The starting design is a 118-residue nanobody directed at phosphoribosyl-AMP cyclohydrolase from Actinomycetota, an enzyme of histidine biosynthesis. The model cannot place it on the target with any certainty. All structures and changes in binding described here are predicted, and none is measured.

Target sequence: MNELEEGTRLTLDFDKLAGVAATGARVVPVVLQDAGSGEVLFIGYANDQALKATLEERIAVLWSTSRNELWRKGATSGDVLALVDVRVNCEQNSLLYLVDRTTGGACHTNLPSGEARPTCYYRSVTDETTLRHLLQ

Starting nanobody: EVQLVESGGGLVQPGGSLTLSCAASGFTVSDYYMAWYRQAPGKKRELVAGINSDGSTFYMDSVKGRFTISRDNAKNSVYLQMNSLRAEDTAVYYCAALDYGGIPKRYWGQGTLVTVSS

Modelled complex:
Amino acid sequence: MNELEEGTRLTLDFDKLAGVAATGARVVPVVLQDAGSGEVLFIGYANDQALKATLEERIAVLWSTSRNELWRKGATSGDVLALVDVRVNCEQNSLLYLVDRTTGGACHTNLPSGEARPTCYYRSVTDETTLRHLLQ
Amino acid sequence: EVQLVESGGGLVQPGGSLTLSCAASGFTVSDYYMAWYRQAPGKKRELVAGINSDGSTFYMDSVKGRFTISRDNAKNSVYLQMNSLRAEDTAVYYCAALDYGGIPKRYWGQGTLVTVSS
């Protein structure tokens, strides 16, 4: 069992953004939201290349800050996220990708059934140290 | 009231063609993201093709080059031209409209059955 992804202990990585900044990566955060239901799916990052690719290819394209490369969400699995709209926040320092889930999955983790989870937000914070699973 | 009415489904042999139609009322198709989904027996509903308000299109990999989504604004209708049909294309096909301008909503038609068999 992957304790980080499947466990019930809250272990937030508060060092993540400092680590990204240390690489010099020029990215903004991107929220991915299902255009039909309003469900928030996950957060990623995009630079100018990823945004350009998203607009040209009409699928969600992100930037992997860990691999320093474009990330076409779901290209290998077939769970690509079809692009419906791209929006910015008021100060233009974050993006919203409104998407349609092609196969219903959006997360690299799986339900107990073996199917891809429809959102990466499948655990609720119940106190400062504890998570509870929502999607079983 | 938003309504979507699909038509054009039927029985066709492998390699054949069909055109699905979706007549819309209660909204203007060019203002919405319009899509075709399909659901085969025992499978989840999946996005087949979409056309956005700006005319940009999406196709699932297995239908690229065989299916074409199009829009006729004068008839307030959306079409799916399906060529080179295969047995795995057998499904109920649903027209959908995504209202993403305010509170996100998805509207569905009743579906039209496409059967591909010899």

Residues are numbered sequentially along each chain, not by an antibody scheme. Each mutant is made from, and compared with, the parent sequence, meaning the best design up to that point.

The first mutant changes binder Arg106 to Asn in CDR3, where the uncertain placement leaves the arginine without assignable contacts. The substitution is disfavored by the calculation and is dropped. This mutant has no reliable placement either, so contacts cannot show whether the lost charge or the shorter side chain matters.

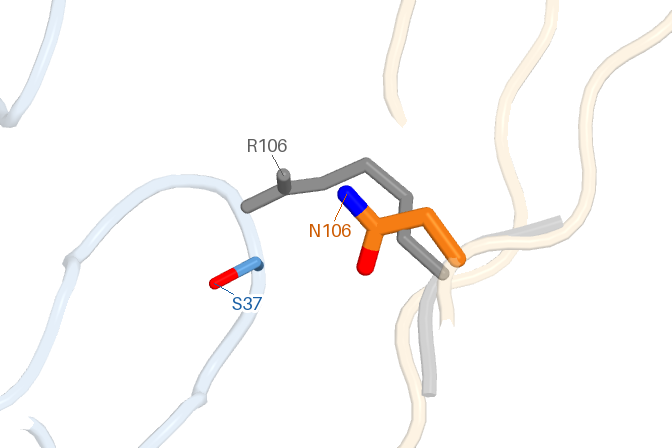
Arg106 to Asn near target Ser37, with the old binder overlaid on the new pose, the old side chain in gray, the new one in orange and the target in blue. Each close-up shows one of several predicted models, with close polar atoms joined by dashes; the text counts only contacts that most of the models share.

Binder Tyr100 to Asn replaces a CDR3 aromatic whose partners are likewise undefined. By the model, this mutant is less likely to bind, and the tyrosine stays. The binding mode remains unresolved and offers no structural explanation.

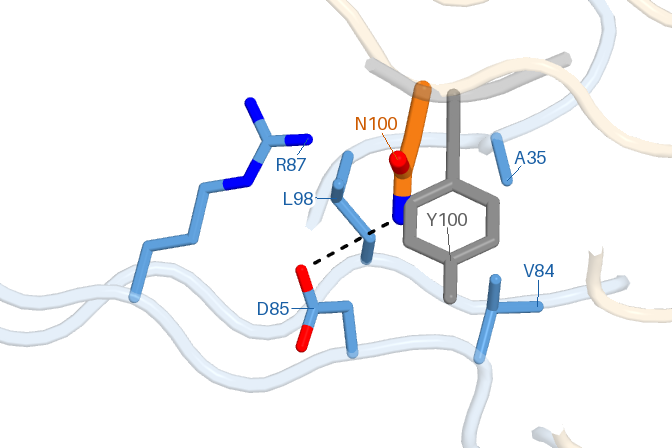
Tyr100 to Asn, with target Ala35, Val84, Asp85, Arg87 and Leu98.

In CDR1, Tyr33 to Ser removes another ring with no established contacts. The substitution is predicted to be harmful and is not kept. Serine retains a hydroxyl but has far less reach and surface, although neither complex is defined well enough to tie the result to that difference.

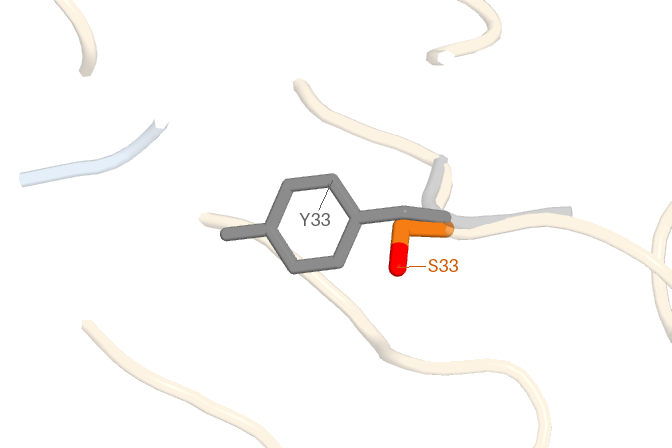
Tyr33 to Ser, with the old binder overlaid on the new pose and no target residue near enough to draw.

Gly102 to Val adds a branched side chain at a CDR3 position that has no assignable partner in the parent sequence. The calculation favors this mutant, which becomes the parent sequence. The nanobody now takes up a defined position, with a backbone hydrogen bond from Val102 to target Arg87. Because the contact uses the main chain, valine probably acts indirectly: it allows fewer conformations than glycine and may hold the loop in a shape that suits this target strand.

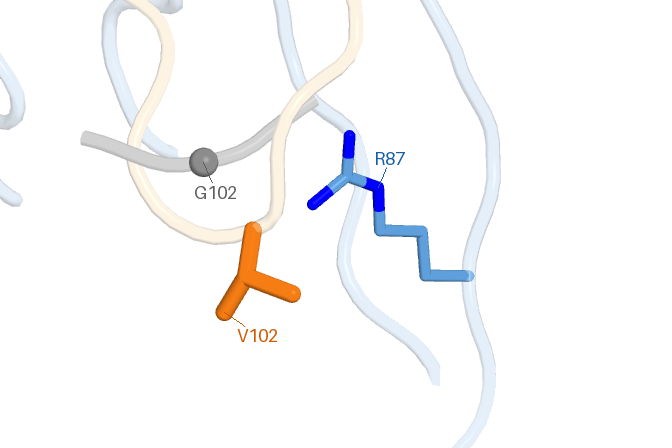
Gly102 to Val, with target Arg87.

The adjacent substitution, Gly101 to Arg, alters a binder residue whose backbone also hydrogen-bonds to target Arg87. The mutant is much less likely to bind, by the model, and Gly101 is retained. With arginine, the defined placement is lost. A long, positive side chain may be crowded here or repelled by target Arg87, or the loop may need backbone angles that only glycine readily adopts.

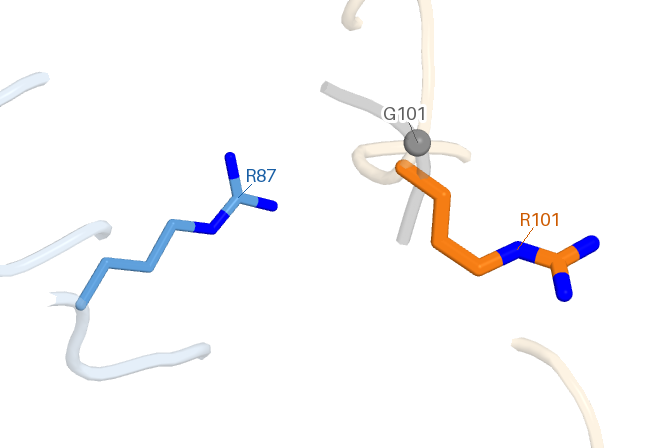
Gly101 to Arg, with target Arg87.

Tyr100 to Asp revisits a binder residue that now rests against target Val84 and makes a backbone hydrogen bond to target Arg87. The calculation strongly disfavors the substitution, and it is discarded. The model no longer settles on a binding mode. Like asparagine earlier, aspartate is short and polar and is probably a poor replacement for a ring lying on valine. Its charge may also be unwelcome near target Asp85.

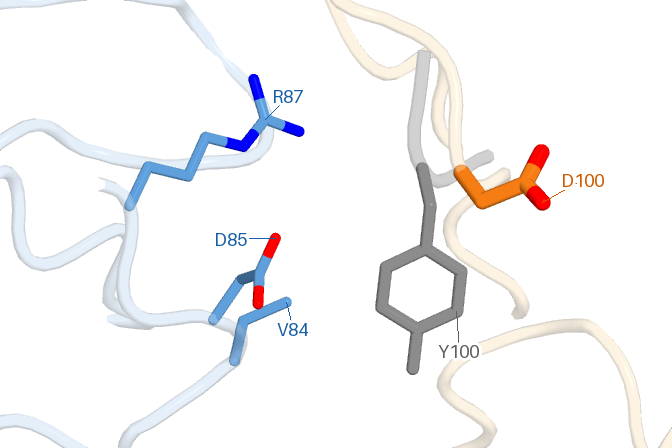
Tyr100 to Asp, with target Val84, Asp85 and Arg87.

In CDR2, Ser56 to Ala removes the hydroxyl from a residue that both hydrogen-bonds to target Arg58 and lies against it. This is predicted to be helpful, and Ala56 joins Val102 in the parent sequence. Alanine keeps the packing against target Arg58 without the hydrogen bond. A polar group must shed water to enter an interface, and the serine's bond may not have repaid that cost.

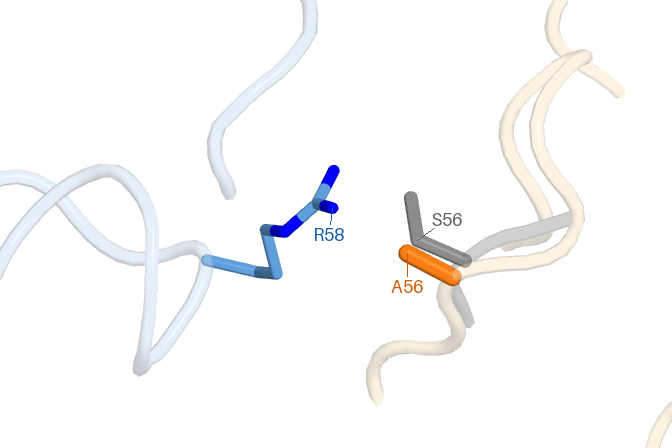
Ser56 to Ala, with target Arg58.

Binder Leu98 to Trp enlarges a CDR3 side chain that sits against target Ala35. The substitution is predicted to be very harmful, so the parent sequence stands. The mutant cannot be placed reliably. A plausible reading is that the bulky indole does not fit the space leucine occupies.

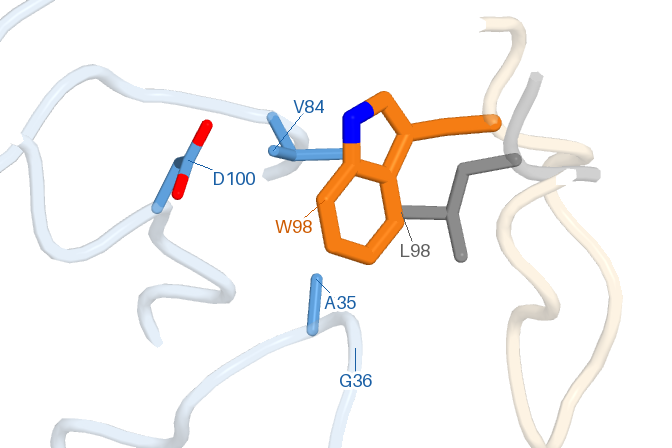
Binder Leu98 to Trp, with target Ala35, Gly36, Val84 and Asp100.

Binder Leu98 to Phe puts a smaller aromatic at the same contact with target Ala35. It too is strongly disfavored by the calculation and is set aside. The ring lies against target Ala35 and Gly36, and binder Pro104 gains packing with target Leu98. However, two hydrogen bonds disappear, from binder Tyr33 to target Asp100 and from binder Asn52 to the backbone of target Leu83. The ring seems to gain local contact by shifting the nanobody, at the expense of CDR1 and CDR2.

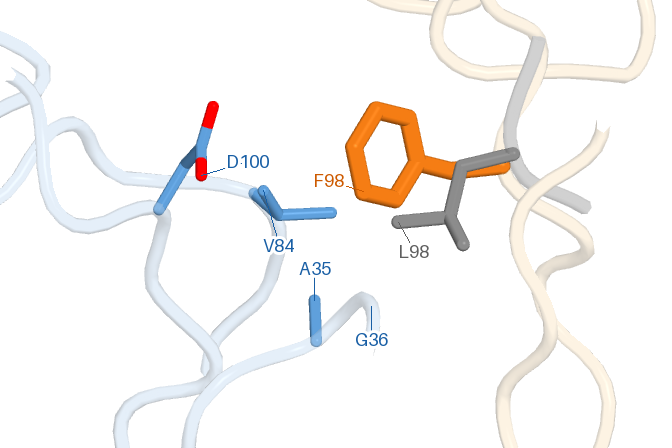
Binder Leu98 to Phe, with target Ala35, Gly36, Val84 and Asp100.

Binder Leu98 to Thr exchanges the leucine on target Ala35 for a shorter, more polar residue. By the model, this mutant is much more likely to bind, and it becomes the parent sequence. Thr98 only grazes target Ala35, so added contact at this position does not explain the gain. Taken with the two aromatics, the result suggests that space is tight and that a small residue lets the surrounding loops seat better. Threonine's branching or hydroxyl could also contribute.

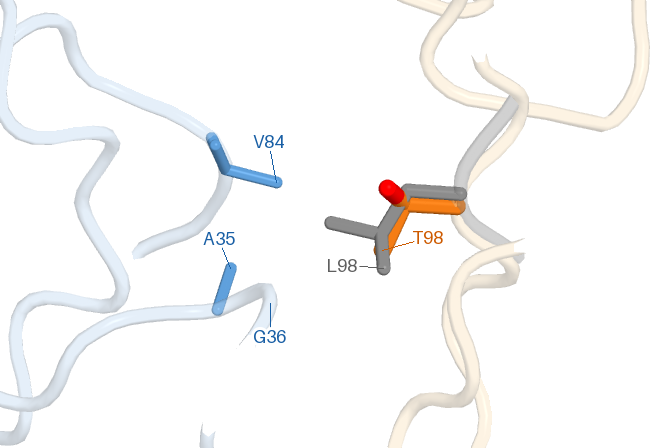
Binder Leu98 to Thr, with target Ala35, Gly36 and Val84.

Further along CDR3, Pro104 to Ser replaces a residue in marginal contact with target Ala35, Arg87 and Leu98. The calculation disfavors the mutant, and proline is kept. Serine brushes the same residues, so the contacts do not account for the difference. Proline's ring may matter mainly as a restraint on the loop.

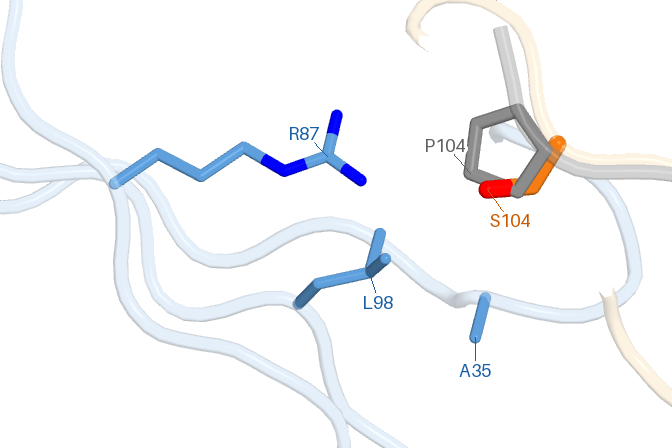
Pro104 to Ser, with target Ala35, Arg87 and Leu98.

Binder Tyr100 to Leu substitutes an aliphatic group for a ring that, in the current parent sequence, covers target Val84 and Asp85 while its backbone bonds to target Arg87. The substitution is predicted to be harmful and is not carried forward. Leucine preserves the backbone bond and the Val84 contact but loses Asp85. Binder Tyr37 also stops packing against target Asp100, and the hydrogen bond from binder Asn52 moves along the target backbone from Leu83 to Val84. With asparagine, aspartate and leucine all ranking below tyrosine, the position appears to prefer a broad aromatic side chain, and hydrophobicity alone seems insufficient.

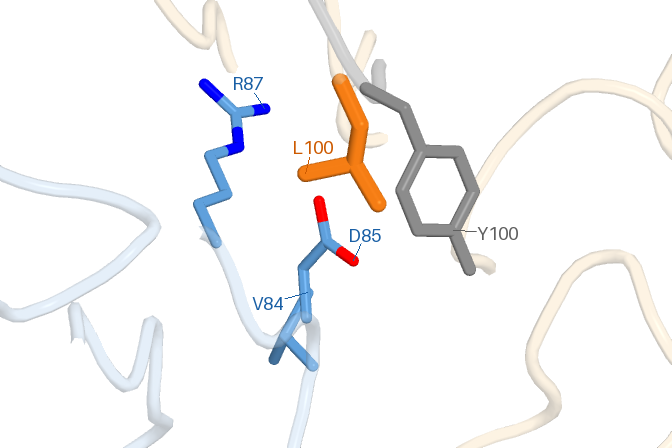
Tyr100 to Leu, with target Val84, Asp85 and Arg87.

Binder Ala56 to Gly strips the methyl group from the residue resting on target Arg58. The substitution is predicted to be harmless but brings no clear benefit, so Ala56 remains. Glycine makes only faint contact with the arginine. Alanine's earlier advantage over serine therefore probably owes more to the absence of the hydroxyl than to packing by the methyl.

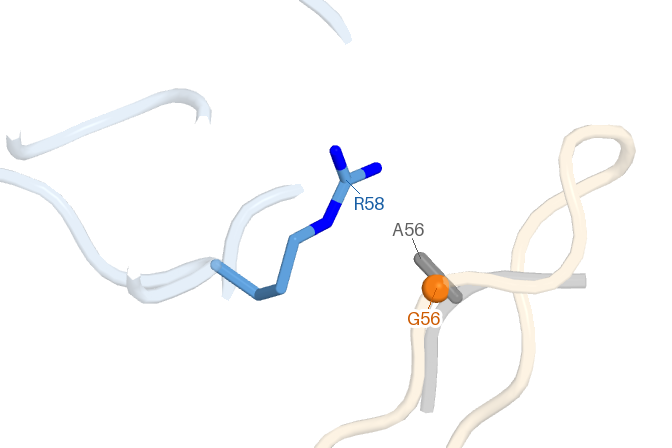
Ala56 to Gly, with target Arg58.

Also in CDR2, Asp54 to Gln lengthens and neutralizes a side chain that just reaches target Arg58. The model rates this mutant less likely to bind, and the parent sequence is unchanged. Gln54 finds no consistent partner. Elsewhere, binder Tyr33 loses its hydrogen bond and packing with target Asp100, and binder Tyr37 loses its packing there too. Aspartate may help orient the nanobody, either through attraction to target Arg58 or by shaping the CDR2 turn.

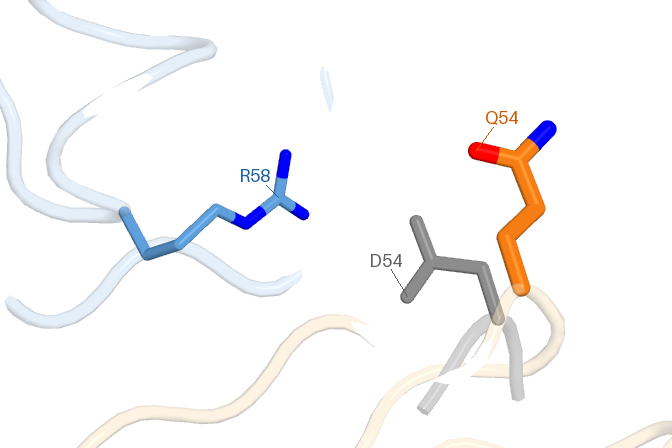
Asp54 to Gln, with target Arg58.

Binder Pro104 to Ile places a larger hydrophobic residue where proline lightly meets target Ala35, Arg87 and Leu98. This mutant is heavily disfavored by the calculation and is dropped. Isoleucine makes fuller contact with target Ala35 and Leu98, while binder Tyr33 ceases to pack against target Asp100. Both serine and isoleucine give up proline's backbone restraint, and isoleucine's bulk may add to the penalty by displacing other parts of the interface.

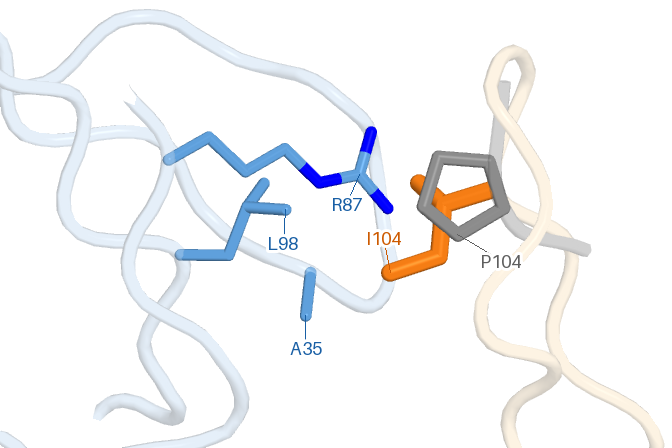
Pro104 to Ile, with target Ala35, Arg87 and Leu98.

The highest-ranked design of the series combines Ser56 to Ala, Leu98 to Thr and Gly102 to Val. By the model, it is much more likely to bind than the starting design, and its interface is predicted with confidence.

Final nanobody: EVQLVESGGGLVQPGGSLTLSCAASGFTVSDYYMAWYRQAPGKKRELVAGINSDGATFYMDSVKGRFTISRDNAKNSVYLQMNSLRAEDTAVYYCAATDYGVIPKRYWGQGTLVTVSS

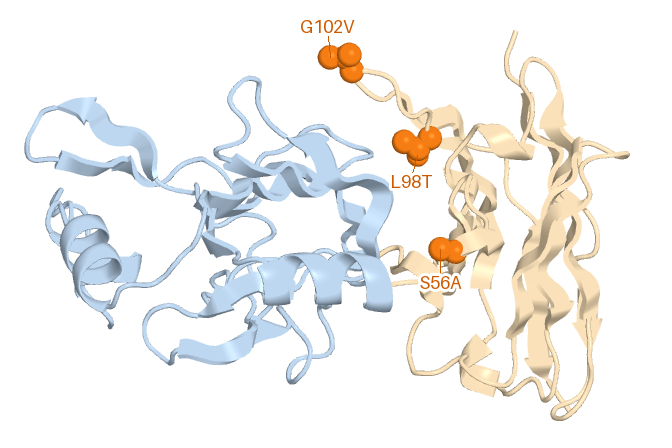
The whole final complex, with the target in pale blue, the binder in pale orange and the side chains that differ from the start as orange spheres.

The predictions favor a binder that engages two main features of this target, the strand residues from Ala82 to Arg87 and the region around Asp100. Along the strand, the backbones of binder Tyr100, Gly101 and Val102 hydrogen-bond to target Arg87, the Tyr100 ring covers target Val84 and Asp85, and binder Asn52 bonds to the backbone of target Leu83. Target Asp100 receives hydrogen bonds from binder Tyr33 and Tyr37 and a salt bridge from binder Arg106, consistent with the penalties for replacing Tyr33 and Arg106.

Around this core, binder Phe58 lies against target Ile59, Val80, Ala82 and Thr102. In the framework, Leu47 packs against target Asp100 and Thr102 and pairs with the latter's backbone, while Lys44 forms a salt bridge with target Glu115. These three binder positions, like Tyr37 and Asn52, are not varied, so their roles rest on the modelled structure alone.

Among the side chains compared, the calculation prefers tyrosine at binder positions 33 and 100, arginine at 106, aspartate at 54, and alanine or glycine at 56. For the shape of CDR3, it prefers a compact threonine at 98, glycine at 101, and the more constrained valine and proline at 102 and 104. It disfavors aromatics at 98, short polar residues or leucine at 100, arginine at 101, and serine or isoleucine at 104. Added bulk facing target Ala35 is predicted to be especially costly, since even where it increases local packing, contacts with target Asp100 are lost.